Scientist: The target is antitermination protein Q from Erwiniaceae, or possibly one domain of it. Its sequence is: MRDISMVLERWGAWAASGDTNIGYPRTAAGLSRLLPASRAGRPSCCDDDGMFINEAMIRLSKHDEYLCAIIEKYYIDGMTLRALEKVLGISYNTVSVRIQQGEAFIQGGLCALDIKLEMDRECQKENILPPKLKLVVS

The starting design is a 68-residue minibinder: SEPLDELFDILLYIVQEFGDDIMADNLKEAKEKSSTSDEFLDNLNDVQIRRLKRYIKLYMIMYRRANQ

Backbone model:
Amino acid sequence: MRDISMVLERWGAWAASGDTNIGYPRTAAGLSRLLPASRAGRPSCCDDDGMFINEAMIRLSKHDEYLCAIIEKYYIDGMTLRALEKVLGISYNTVSVRIQQGEAFIQGGLCALDIKLEMDRECQKENILPPKLKLVVS
Amino acid sequence: SEPLDELFDILLYIVQEFGDDIMADNLKEAKEKSSTSDEFLDNLNDVQIRRLKRYIKLYMIMYRRANQ
Repeated sequence: MRDISMVLERWGAWAASGDTNIGYPRTAAGLSRLLPASRAGRPSCCDDDGMFINEAMIRLSKHDEYLCAIIEKYYIDGMTLRALEKVLGISYNTVSVRIQQGEAFIQGGLCALDIKLEMDRECQKENILPPKLKLVVS
Repeated sequence: SEPLDELFDILLYIVQEFGDDIMADNLKEAKEKSSTSDEFLDNLNDVQIRRLKRYIKLYMIMYRRANQ
């Protein structure tokens, strides 16, 4: 099963990165302010994965712009839950719930479209057996 | 101004290629309040700027691939 949190951490690094070596024509005033500035120091993803996740993010923004913004602040900007609590004026637990809601929406969109990501091979949840009370008999 | 119009037209085209109708409306609203490219960009919030940067990056990747 895909670990959407690991996926979005890598996507966030990709989205924050400016290292795609893209040459922009100098044809419009102000475009230079919209060019990528620097590379993130976190593990990233390939451009195709970035494109698939961006499409899912656009769907999220149409569904709930507030959730979309929270996901961006958390995964792209790297804001902590405490920082988001302060900036958004909502409790730590509410921030956590909002992030989970955004994650579920994105994962649902990827699954519904049967989208495979290159990073999926590295972003899997381990098989977790149901919690069992194990008694060590000596 | 003509530089503002050029910047707006480029950004609107890119945003529409990704189907982000909300951002397209945001660009139109910011343009209406603006006389220069710098003022136009200053009328966008940090979320909007961040998304534009991401869309420009993606668009240029697609453009480069299409011309290979």

Where does it sit?

Colleague: Its fourth helix lies against a mostly helical surface that includes the target's Trp14, Met51, Asn54, Ile58 and Glu72. Its first, third and fourth helices also meet a target loop carrying Arg33 and Leu34. Every structure and binding outcome here is computed, not measured.

Scientist: Does the binder attach better after changing Lys57 to Phe and Met62 to Phe?

Colleague: No, it is predicted to attach less well. In the fourth helix, Lys57 rests against the target's Trp14 and hydrogen-bonds to the target backbone at Trp14 and Ser17, while Met62 only grazes target Met51. Phenylalanine cannot make those hydrogen bonds, a plausible cost, but the variant has no reliable bound structure and neither mutation can be singled out.

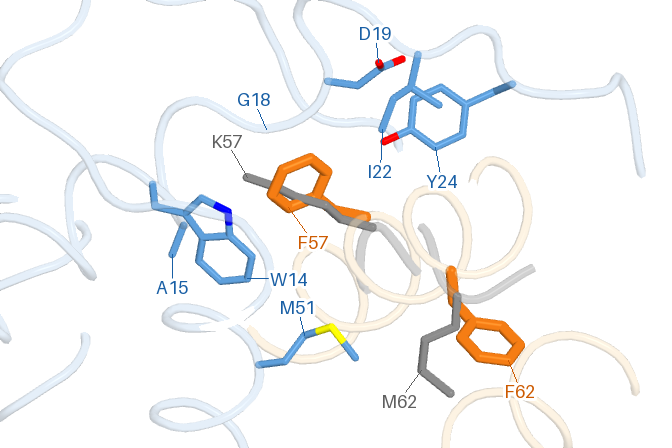
Lys57 to Phe and Met62 to Phe near target Trp14 and Met51, with old side chains gray, new ones orange and target residues blue. Each close-up shows one of several predicted models, with close polar atoms joined by dashes; the text counts only contacts that most of the models share.

Scientist: What happens to binding with Glu6 to His and Asp38 to Gln?

Colleague: It likely stays put, so the parent sequence stands. First-helix Glu6 brushes target Thr27 and Ala28, whereas histidine finds no lasting contact. Third-helix Asp38 has a salt bridge and a backbone hydrogen bond with target Arg33, which glutamine hardly reaches. The binder's Asp42 also pairs with that arginine and may cushion the loss.

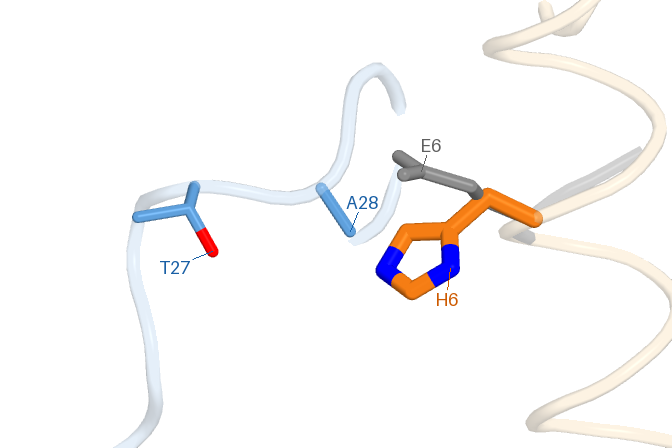
Glu6 to His beside target Thr27 and Ala28.

Scientist: Would you expect Asp20 to Trp to help the binder engage?

Colleague: No, predicted engagement seems unaffected, and it is not kept. This loop aspartate has no steady partner. Tryptophan lies against target Ile58, Ser61 and Cys68 and hydrogen-bonds to that serine, but the binder's Tyr55 loses touch with target Ile58. Gains and losses may cancel.

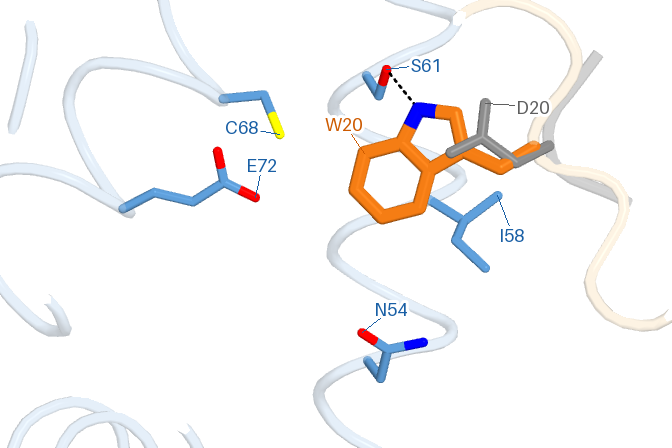
Asp20 to Trp near target Ile58, Ser61 and Cys68.

Scientist: Is attachment better with Pro3 to Trp and Leu41 to Asp?

Colleague: No, it is predicted to be about as before, so neither is retained. Near the binder's N-terminus, proline skims target Ala29, while tryptophan settles on target Thr27. In the third helix, aspartate replaces leucine's packing against target Arg33 and Leu34 with contact at Leu31, plus a salt bridge and backbone hydrogen bond to Arg33. However, the binder's Asp38 and Asp42 lose their salt bridges, suggesting that the arginine merely changes partners.

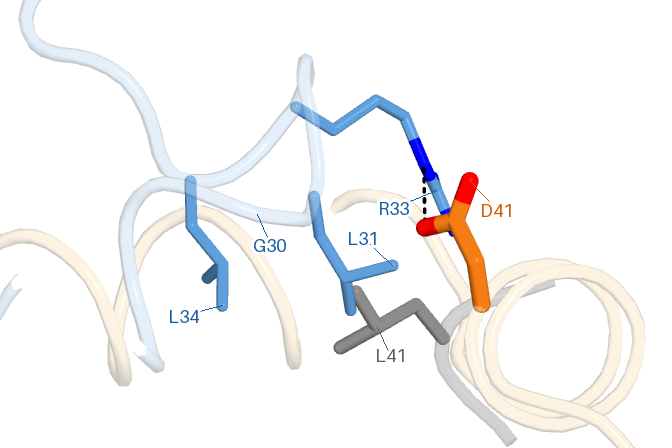
Leu41 to Asp beside target Leu31, Arg33 and Leu34.

Scientist: What happens to binding in the Arg54 to Pro variant?

Colleague: It likely goes down. From the fourth helix, Arg54 lies against target Trp11 and Trp14, hydrogen-bonds to target Asn54 and forms a salt bridge with target Glu72. Proline lacks that reach and charge and may also distort the helix. The variant cannot be placed confidently on the target.

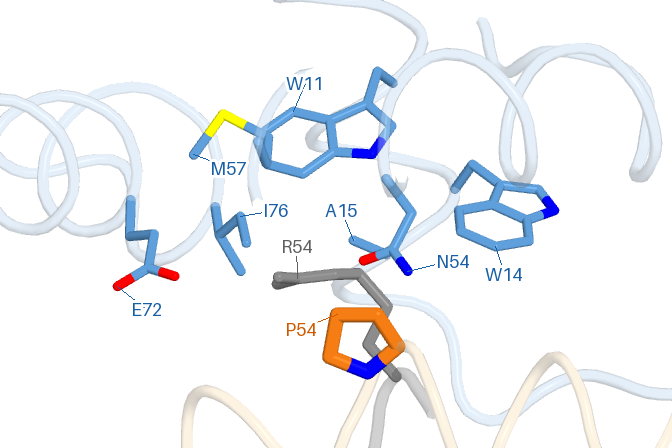
Arg54 to Pro among target Trp11, Trp14, Asn54 and Glu72.

Scientist: Should Arg50 to Phe with Arg54 to Tyr help engagement?

Colleague: No, the pair is expected to hinder it. These fourth-helix arginines pair with target Asp77 and Glu72, respectively. Aromatic rings offer bulk but no positive charge, so lost salt bridges could be responsible. No dependable bound structure emerges, and each mutation's share is unknown.

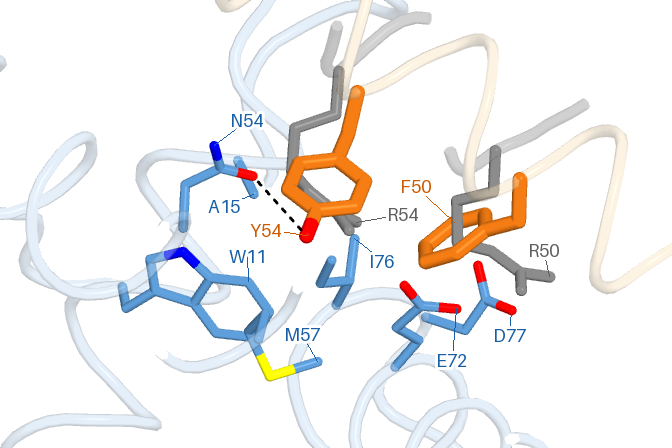
Arg50 to Phe and Arg54 to Tyr near target Trp11, Glu72 and Asp77.

Scientist: Does the binder hold on better after Leu58 to Ile and Arg65 to Ser?

Colleague: No, its modelled hold is about the same, leaving the parent sequence unchanged. Both sit in the fourth helix. Isoleucine meets target Trp14, Met51 and Asn54, as leucine does, while serine gives up arginine's salt bridge to target Asp48. Either both effects are small or they offset each other.

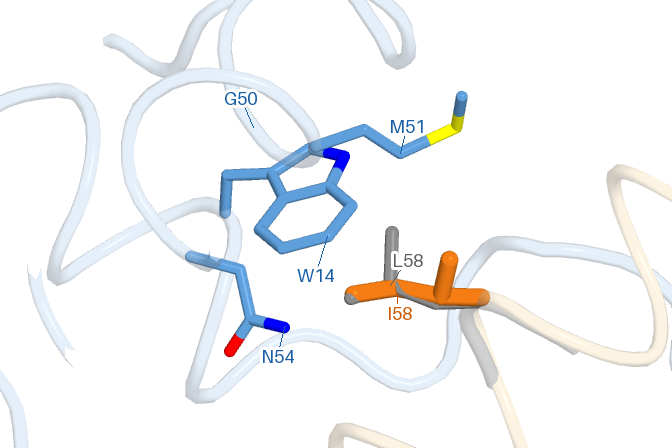
Leu58 to Ile against target Trp14, Met51 and Asn54.

Scientist: What does Asp21 to Pro do to binding?

Colleague: It likely stays level, and the mutation is left out. Aspartate has no stable target contact, and proline adds one with target Lys62, to no evident benefit. The position is at the start of the second helix, where proline is generally easier to accommodate than mid-helix.

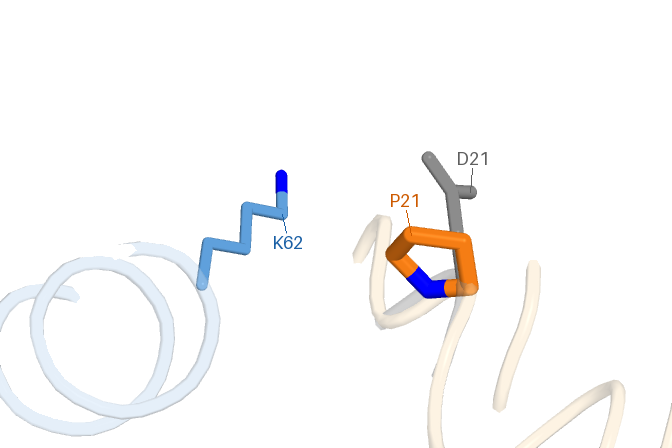
Asp21 to Pro beside target Lys62.

Scientist: Would you expect Arg54 to Asn to help?

Colleague: No, it should hinder engagement, and the predicted placement is unreliable. Asparagine can form hydrogen bonds, but it is short and neutral. Together with the proline and tyrosine variants, this suggests that the site favors a long, positive side chain that can run past the target's tryptophans to its Glu72.

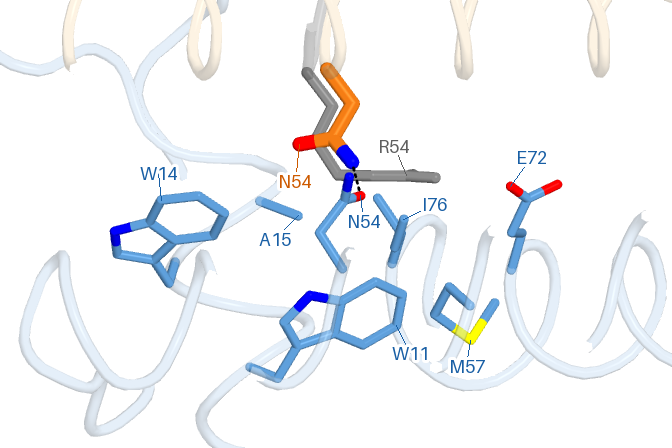
Arg54 to Asn among target Trp11, Trp14, Asn54 and Glu72.

Scientist: Does the binder attach better after Phe18 to Val?

Colleague: Yes, it is predicted to attach far better, and this becomes the parent sequence. In the first helix, phenylalanine presses on target Ile58, which valine only brushes. The gains appear elsewhere: the binder's Asp21 forms a salt bridge with target Lys62, the binder's Ile22 leans on that lysine, and Arg54 adds contact with target Ala15. Perhaps removing the bulky ring lets the surrounding surfaces fit more closely.

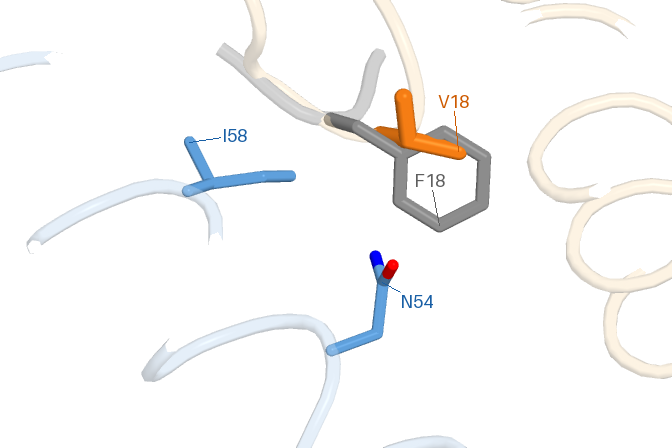
Phe18 to Val near target Asn54 and Ile58.

Scientist: What happens to binding on adding Glu2 to Met and Arg50 to Ser?

Colleague: It likely goes up, and both join the parent sequence. In the N-terminal loop, glutamate has no steady partner, whereas methionine reaches target Gly30. Serine gives up the salt bridge to target Asp77, only skimming it and Ile76. The binder's Leu52 and Lys53 gain contacts with target Leu34 and Leu35, respectively, while its Leu7 and Leu41 lose some along that loop. Repacking may explain the gain, but neither mutation can take sole credit.

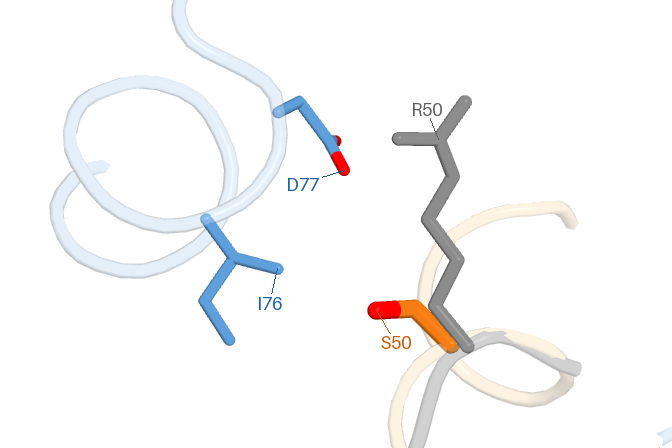
Arg50 to Ser beside target Ile76 and Asp77.

Scientist: Should Tyr55 to Ser help the binder engage?

Colleague: No, it is expected to hinder engagement severely. This fourth-helix tyrosine rests on target Ile58, while serine makes no lasting contact. The binder's Gly19 also loses its backbone hydrogen bond to target Lys62. A small polar side chain probably leaves that hydrophobic spot poorly covered.

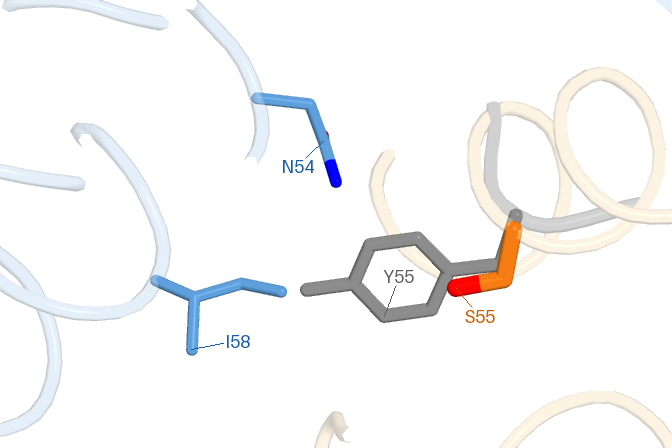
Tyr55 to Ser near target Asn54 and Ile58.

Scientist: Is attachment better after Lys57 to Trp?

Colleague: No, predicted attachment is far weaker. Tryptophan touches target Trp14, Gly18 and Asp19, but lysine's hydrogen bonds to the target backbone disappear. The binder's Arg54 also loses target Trp14, and its Tyr55 loses target Ile58. As with the earlier phenylalanine variant, a ring seems a poor substitute for a flexible chain whose amino tip can reach backbone carbonyls.

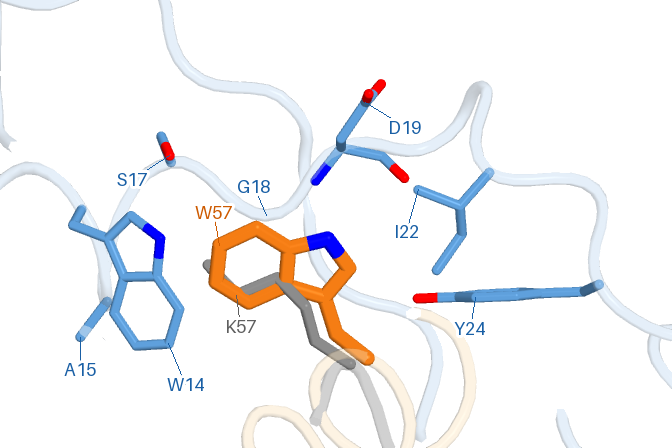
Lys57 to Trp near target Trp14, Ser17, Gly18 and Asp19.

Scientist: What happens to binding with Leu58 to Ile alone?

Colleague: It likely rises, and the mutation enters the parent sequence. Both side chains meet target Trp14, Met51 and Asn54, and the binder's Gly19 even loses its hydrogen bond, so the contacts don't explain the gain. Arg65 to Ser might mask this benefit in the earlier pair, although the parent sequences differ too.

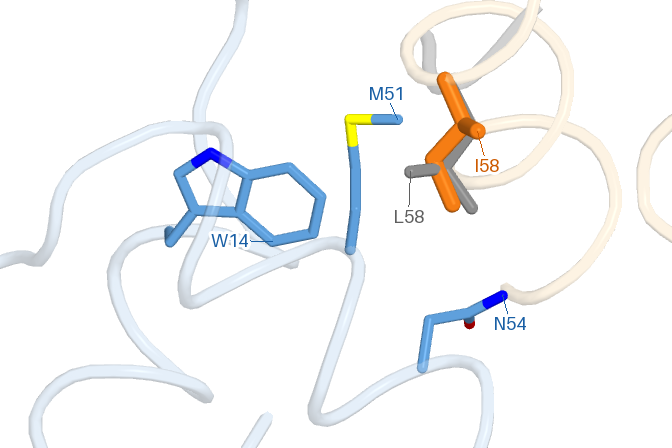
Leu58 to Ile beside target Trp14, Met51 and Asn54.

Scientist: Would you expect Val18 to Phe with Ile22 to Asn to help?

Colleague: No, they are predicted to hinder engagement. Phenylalanine again presses on target Ile58, and asparagine, in the second helix, trades packing against target Lys62 for a hydrogen bond to the backbone of target Ser61. The binder's Asp21 loses its salt bridge, and its Arg54 loses target Ala15. That fits the idea that bulk at position 18 interferes, though asparagine may contribute.

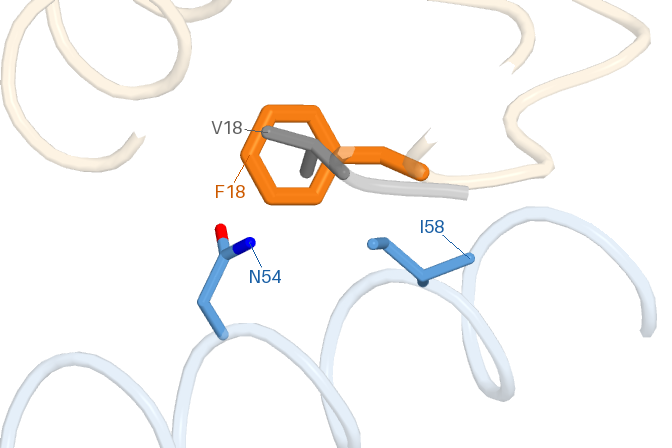
Val18 to Phe near target Asn54 and Ile58.

Scientist: Does the binder attach better after Leu11 to Gln?

Colleague: No, computed attachment is about as before, so leucine stays. Either side chain reaches from the first helix to target Leu34, and glutamine's methylene groups may supply enough nonpolar surface there. New contacts from the binder's Met2 to target Leu31 and from its Val47 to target Lys73 bring no clear advantage.

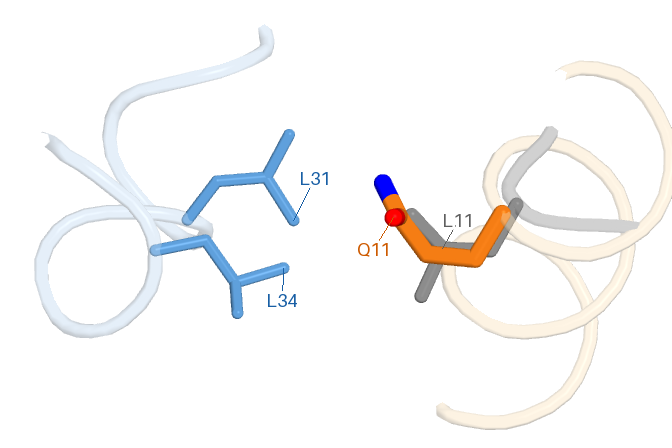
Leu11 to Gln beside target Leu31 and Leu34.

Scientist: Which design comes out best overall?

Colleague: The one carrying Glu2 to Met, Phe18 to Val, Arg50 to Ser and Leu58 to Ile. It has a confidently modelled interface and is predicted to bind far better than the start. Its sequence is: SMPLDELFDILLYIVQEVGDDIMADNLKEAKEKSSTSDEFLDNLNDVQISRLKRYIKIYMIMYRRANQ

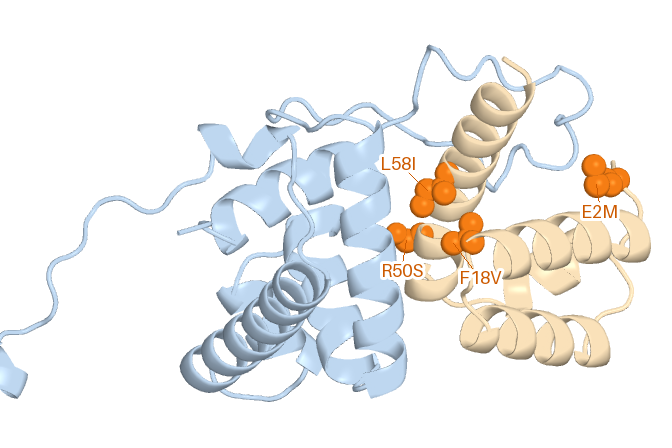
The whole final complex, with the target pale blue, the binder pale orange and side chains that differ from the start as orange spheres.

Scientist: What does this target want from a binder?

Colleague: The predictions favor an interface carried by the binder's fourth helix. That means long, positive Arg54 spanning the target's tryptophans and Glu72, Lys57 donating hydrogen bonds to the target backbone, and aromatic Tyr55 covering target Ile58. At binder position 58, they favor isoleucine over leucine against target Trp14 and Met51.

Around that core, they favor compact valine at binder position 18, with the binder's Asp21 and Ile22 meeting target Lys62. The binder's Met2 and Ser50 are supported only as a pair. At the target's Arg33 and Leu34, the design keeps acidic and hydrophobic partners, though that region appears more tolerant.

The predictions argue against aromatic rings at binder positions 18 and 57, shrinking Tyr55 to serine, and replacing Arg54. Extra contacts at the rim do not by themselves raise predicted binding.